# Shaping a minibinder against a DUF493 protein

The target is a DUF493 domain-containing protein from Flavobacteriia. The binding site spans the face of its first helix, several strands, a polar loop and the end of the chain.

The target sequence, which may be one domain of the full protein: MTNISQKSNDFYKRFEIQLKESQNWPGSYIFKFIIKNNSKDLDKLKMILSNYKGDLNVKSSDKGNYKSISFESFVISPSEVIDIYKRVSSLDNIISL

The starting binder, with three helices and 63 residues: QLSKLQREAEIAADKVMSLSDEIIDKFMKEYKKFLKVEEEGSSLTMSEAVLALVYKILEILNQ

In silico complex, binder last:
Amino acid sequence: MTNISQKSNDFYKRFEIQLKESQNWPGSYIFKFIIKNNSKDLDKLKMILSNYKGDLNVKSSDKGNYKSISFESFVISPSEVIDIYKRVSSLDNIISL
Amino acid sequence: QLSKLQREAEIAADKVMSLSDEIIDKFMKEYKKFLKVEEEGSSLTMSEAVLALVYKILEILNQ
Repeated sequence: MTNISQKSNDFYKRFEIQLKESQNWPGSYIFKFIIKNNSKDLDKLKMILSNYKGDLNVKSSDKGNYKSISFESFVISPSEVIDIYKRVSSLDNIISL
Repeated sequence: QLSKLQREAEIAADKVMSLSDEIIDKFMKEYKKFLKVEEEGSSLTMSEAVLALVYKILEILNQ
């Protein structure tokens, strides 16, 4: 429990610094995800994102088996960005960018 | 205007989405495992890690 959680936490600490250096906060942030196109996983992602105010844009792969999801939201802090990524990380078959 | 981090994310997303669905499927199976290794010992951003894995997979398939 603790070692794996601590190593994940170390990654998000580095990511938090990168976010702080990348732009001003509060501010607009565009989350990008790639997900396999099936109804359950897409619904789960949309359910998580529905807790946040934002605009969703979707692109499909050549044969439509994968989707690229862009979610633009006004975010108060890098910590909120990380919280959203952590919640999404519980889903299988999703790439967070 | 997009930040550097968001520009990198857009480039990575476009690259992954340009791959065949077969290659994306292989990428998805390897992604969480690869990202875990990068999380433990790397200074890479999320987008840099994704691109590194994309190019590794393409290198393997081009042999």

All structures and outcomes here come from a computer model's predictions and scoring, not from lab measurements. Each round makes substitutions in the best design so far, called the parent.

## 1. What does A13D do in the binder's first helix?

The variant ranks higher and becomes the parent. Alanine only grazes the target, whereas aspartate forms a salt bridge with target K59, hydrogen bonds to S68 and rests against K32 and L97. A short acidic side chain probably suits this spot because lysines and a hydroxyl are within reach.

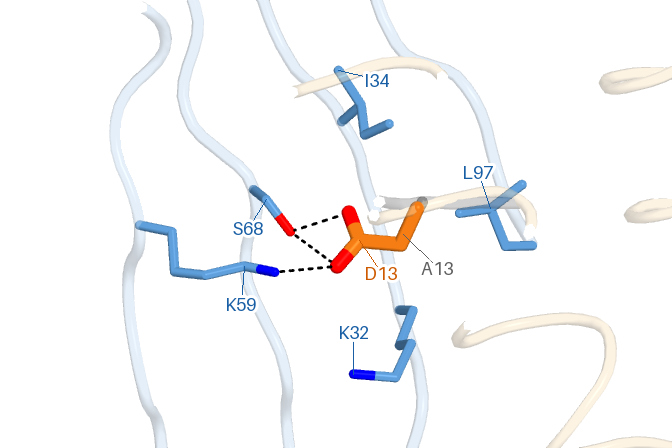
A13D beside target K32, K59 and S68, with the old side chain gray, the new one orange and target residues blue. Throughout, dashed lines are the polar contacts of just the one model drawn; the description keeps to bonds found in a majority of the models.

## 2. How does Q6E/E39M fare?

Predicted binding is stronger, and both substitutions carry forward. Binder E6 keeps the glutamine's contact with target Y29 and adds packing and a backbone hydrogen bond at I30. In helix 2, binder E39 only brushes target K7 and S8, while methionine lies against S8 and F11, whose ring is a natural partner for a nonpolar chain. Either substitution could account for the gain.

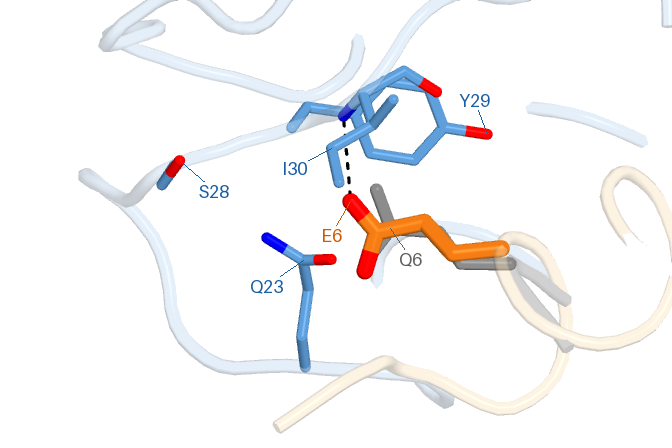
Q6E near target Q23, S28, Y29 and I30.

## 3. What comes of L5I/Y31F/S43K/S47G?

This design ranks lower, so the parent stays. Binder I5 adds target F15 to the leucine's contacts. Binder F31 still meets target I95 but lacks the hydroxyl that bonds to the S96 backbone. Binder K43 hardly reaches the target, and G47 gives up a faint contact with target L97. Glycine may also loosen helix 3, though the effects cannot be separated.

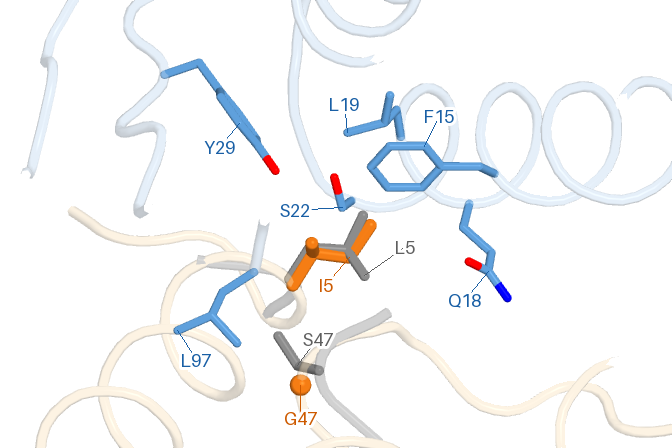
L5I and S47G with target F15, Q18, L19, S22 and L97.

## 4. Does A9M/E22F change the ranking?

Yes, it ranks far lower and is dropped. Binder M9 touches target L97 just as alanine does, and position 22 has no lasting target contact either way. Elsewhere, binder S3 loses its hold on target S22 and Q23. Extra bulk at position 9 may displace the start of helix 1, but the local contacts do not explain so large a fall.

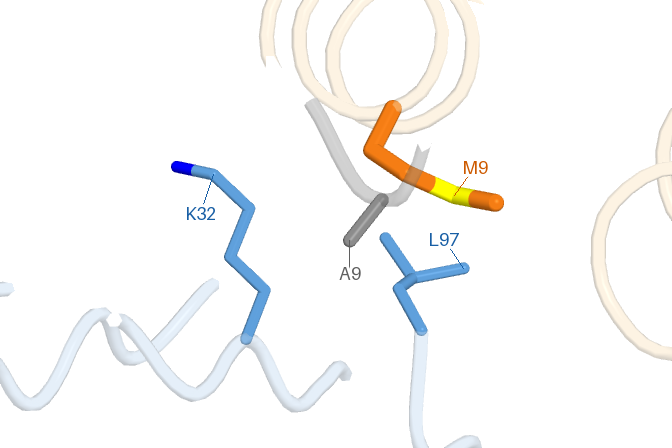
A9M next to target K32 and L97.

## 5. What happens with E6Y/E10R/I24V/K36R?

Predicted binding is far weaker, and the binder cannot be placed reliably on the target. In the parent, which is retained, E6 bonds to the backbone of target I30, I24 leans on target Y66, and K36 touches target I4. E10R also puts a positive charge near target K32. Lost packing and charge repulsion are both plausible causes.

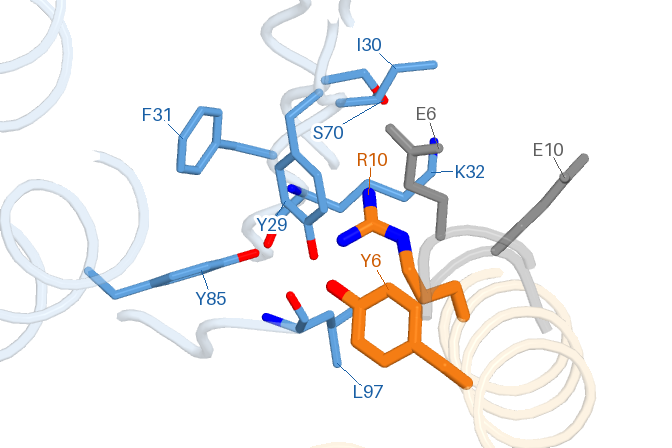
E6Y and E10R laid onto the parent's pose, near target Y29, I30 and K32.

## 6. Where does E10Q/V16E/D21H/K36F land?

It lands far below the parent, with no dependable bound arrangement. The parent's D21 hydrogen bonds to target S61 and N65 and to the loop backbone at D62, K63 and N65, a network histidine is unlikely to reproduce. V16E also brings a charge to a position that rests on the nonpolar target I34. Neither can be blamed alone, since binder positions 10 and 36 change too.

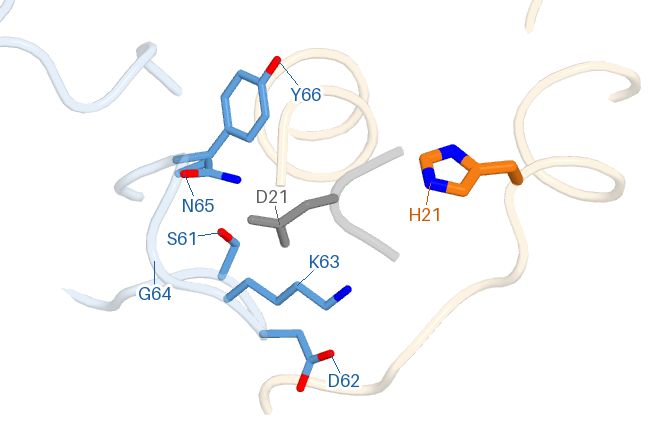
D21H overlaid on the parent's pose, beside target S61 through Y66.

## 7. What is the effect of D21W/E40Q?

The pair is far inferior by the score, and how it would dock is uncertain. Tryptophan puts a large ring system where a compact carboxylate meets the target loop. E40Q removes a negative charge beside target K7, which may also contribute.

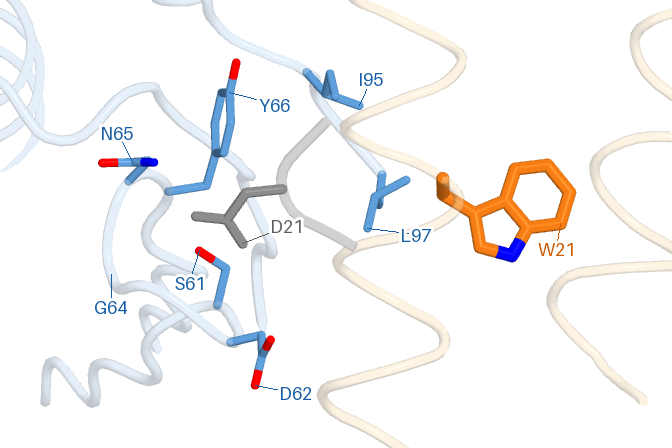
D21W laid onto the parent's pose, with target S61, D62, N65 and Y66.

## 8. How does D13L compare with the parent?

It is expected to be a much weaker binder and is set aside. Leucine finds nonpolar contacts with target I34 and L97 but forfeits the salt bridge to K59 and the hydrogen bond to S68. Binder S3 also loses target S22 and Q23. Because leucine and aspartate are similar in shape, this single substitution suggests that polar chemistry is what counts here.

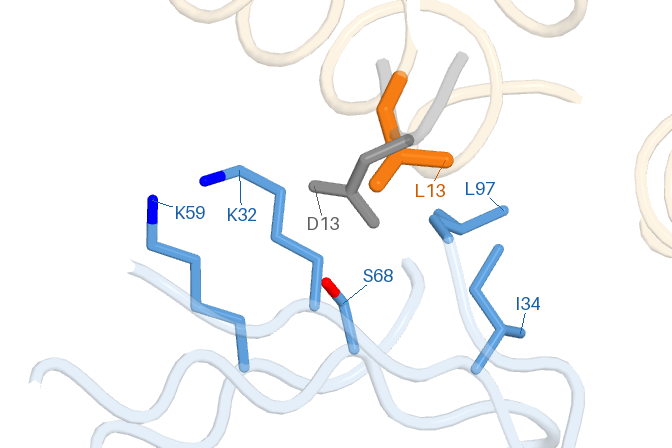
D13L among target K32, I34, K59, S68 and L97.

## 9. What does Y31F/E40G/M46L/A52K bring?

The result is superior by the score, and all four substitutions pass into the new parent. Binder L46 occupies methionine's largely hydrophobic patch of target F11, F15, Y85, S96 and L97. Binder F31 keeps target I95 but loses the bond to S96, G40 barely reaches target K7, and K52 makes no regular target contact.

The binder's nearby loop also shifts its contacts: S43 takes over from S42 in bonding to target R14, and L44 settles against target R14 and Q18. Glycine may ease that adjustment, or leucine may fit the patch better, but no substitution is tested alone.

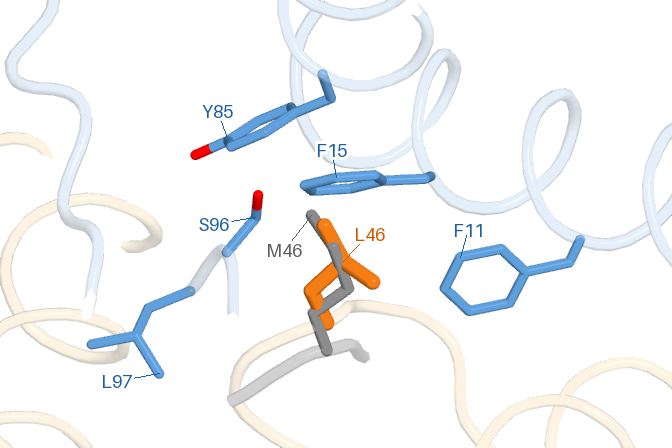
M46L against target F11, F15, Y85, S96 and L97.

## 10. Does K26I/S43K move the prediction?

It ranks about level, and the parent is kept. Binder position 26 stays out of the interface. Binder K43 lies against target R14 instead of bonding to it through the backbone, while binder S42 gains such a bond and M39 loses one. These exchanges may roughly cancel.

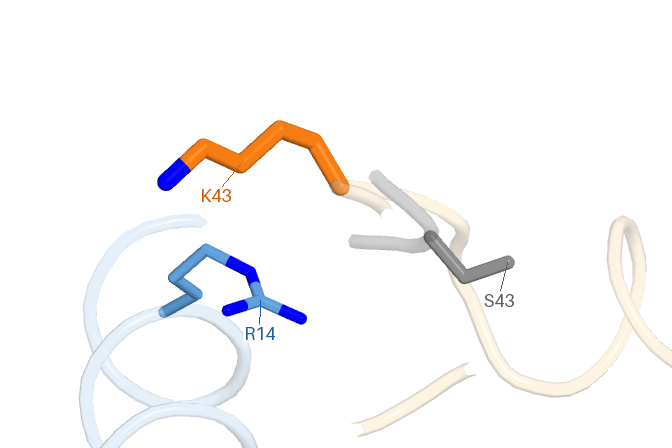
S43K beside target R14.

## 11. How does E10Q/F34W turn out?

Predicted binding is much weaker, so neither substitution stays. Binder Q10 sits more closely against target K32 than glutamate does, and position 34 has no consistent target contact with either ring. Farther off, binder E6 loses packing with target I30, and binder M39 with target S8 and Y12. Tryptophan might disturb the binder's own helix packing, but the direct contacts leave the result unexplained.

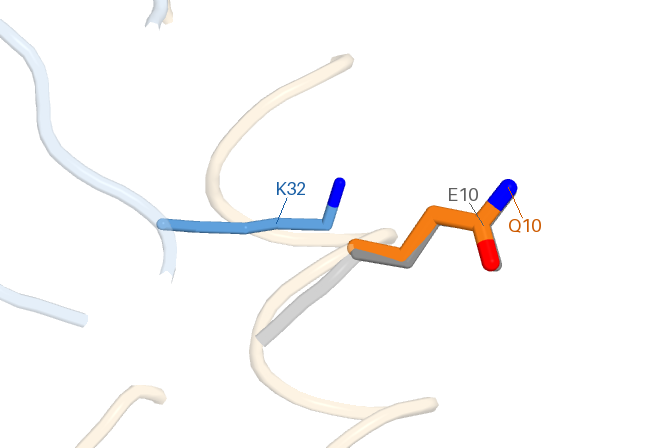
E10Q next to target K32.

## 12. What about S43A on its own?

The ranking is essentially unchanged, and the parent keeps its serine. Alanine makes the same hydrogen bond to target R14. That bond uses the binder's backbone, which probably explains why the hydroxyl is dispensable.

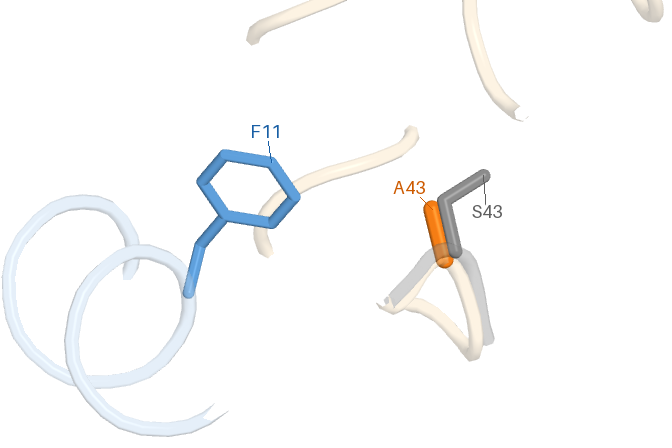
S43A with target F11.

## 13. What follows from D14G?

The variant is inferior by the score and is discarded. Binder D14 forms a salt bridge with target K59, alongside its neighbor D13, and glycine offers nothing in its place. The cost probably reflects that lost charge pair, glycine's tendency to destabilize a helix, or both.

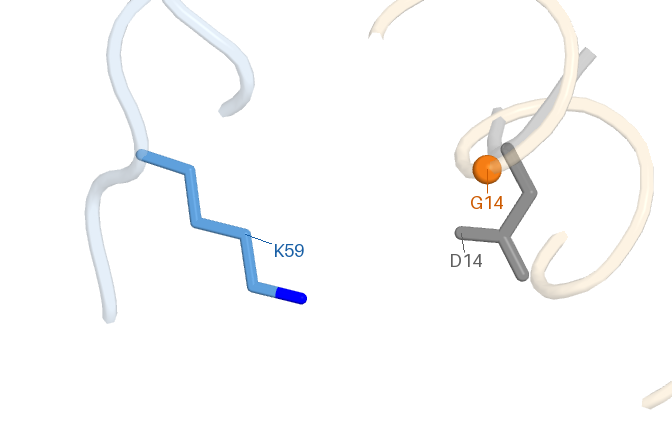
D14G near target K59.

## 14. Where does D13W/M17Y/D21T/L46M rank?

It ranks far lower, with no trustworthy model of the complex. The substitutions remove the aspartates that engage target K59 and the S61 to N65 loop. They also put a rigid ring where the flexible binder M17 fits among target I34, S60, S61, K67 and S68. L46M restores a residue that earlier parents accommodate, so it seems the least likely cause.

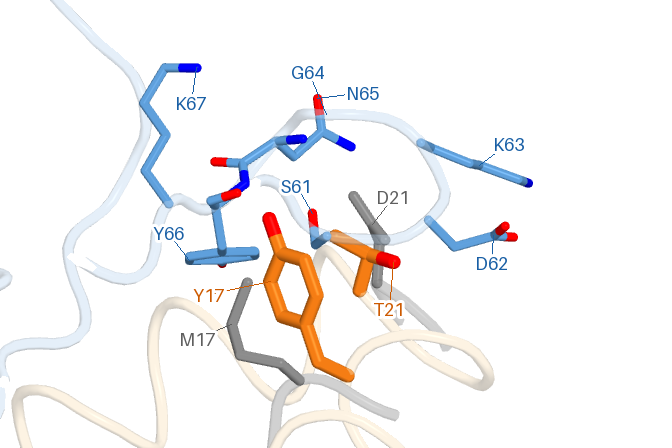
M17Y and D21T superimposed on the parent's pose, beside target S61 through K67.

## 15. How does D21T/G40N perform?

This variant is expected to bind far more weakly, and its position on the target is unresolved. Threonine can hydrogen bond, but it lacks aspartate's charge and branches closer to the backbone, so it may match the target loop poorly. Binder G40 only skims target K7, although replacing it could alter the turn that follows.

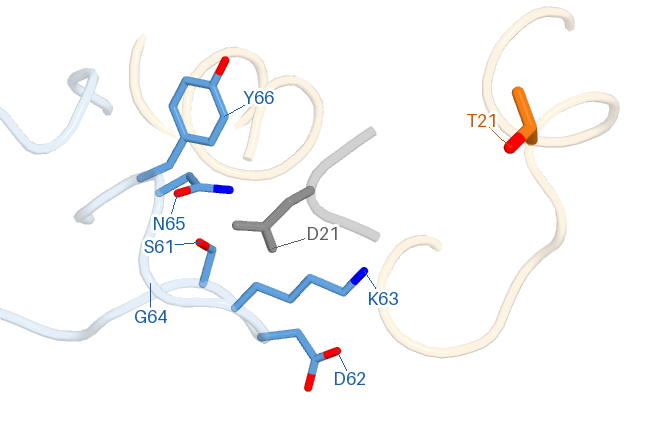
D21T laid onto the parent's pose, next to target S61 through Y66.

## 16. What does L5I/L35K change?

Predicted binding is weaker, and the parent stands. Isoleucine meets the same target residues as leucine (F15, Q18, L19 and S22), and binder position 35 remains clear of the target. Yet binder S3, E6 and M17 each lose an interaction, with target Q23, I30 and I34 respectively. Isoleucine's branching could nudge helix 1, or lysine could upset the binder's own packing.

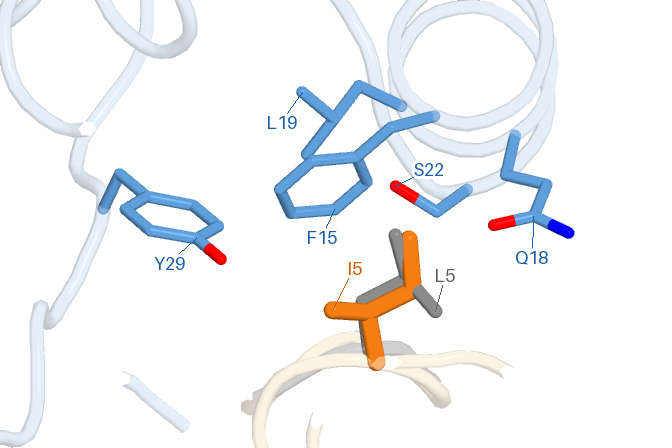
L5I among target F15, Q18, L19, S22 and Y29.

## 17. What results from I24K/D25M/K32W/T45F?

The design ranks far lower and yields no reliable binding geometry. In the parent, I24 and D25 both press against target Y66, with D25 also hydrogen bonding to it. Binder K32 pairs with target D92 and bonds to the backbone of target L91, while binder T45 rests on target F15 and Q18. Each substitution changes charge or bulk at a contact, so any of them could be responsible.

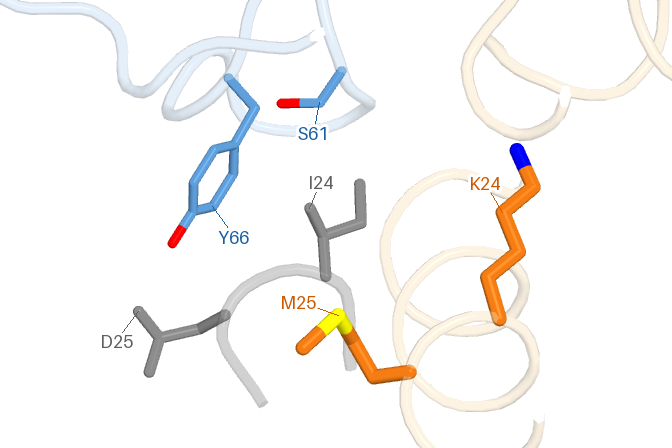
D25M and I24K overlaid on the parent's pose, near target S61 and Y66.

## What this target wants from a binder

The best design comes from round 9. It carries Q6E/A13D/Y31F/E39M/E40G/M46L/A52K, ranks far higher than the start and has a confidently predicted interface.

Its sequence: QLSKLEREAEIADDKVMSLSDEIIDKFMKEFKKFLKVEMGGSSLTLSEAVLKLVYKILEILNQ

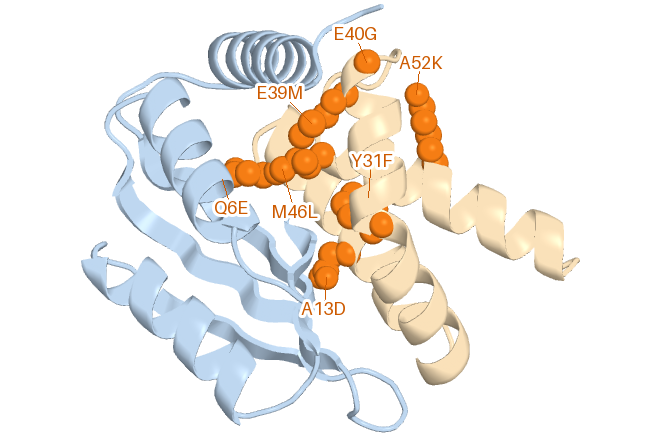
The final complex, with the target pale blue, the binder pale orange and side chains that differ from the start as orange spheres.

The predictions most clearly favor aspartates at binder positions 13 and 14, facing target K59, since single substitutions support both. They also appear to favor binder D21 against the target's S61 to N65 loop. Every variant that replaces it ranks far lower, though each carries other changes too.

Around these polar contacts, the favored design is largely nonpolar. Binder L5, M39 and L46 cover the target's first helix around F11 and F15. Binder V16, M17 and M28 meet target I34, binder I24 meets target Y66, and binder F27 and F31 lie on target I95. Binder E6, D25 and K32 add hydrogen bonds. Position 43 seems more forgiving, accepting alanine with little predicted change.

The predictions argue against replacing the aspartates at 13, 14 and 21. More tentatively, they discourage extra bulk at binder position 9, isoleucine at 5, and charges at the nonpolar positions 16 and 24. Binder F34 and L35 also deserve care even though they lie outside the interface, because the variants that alter them rank lower.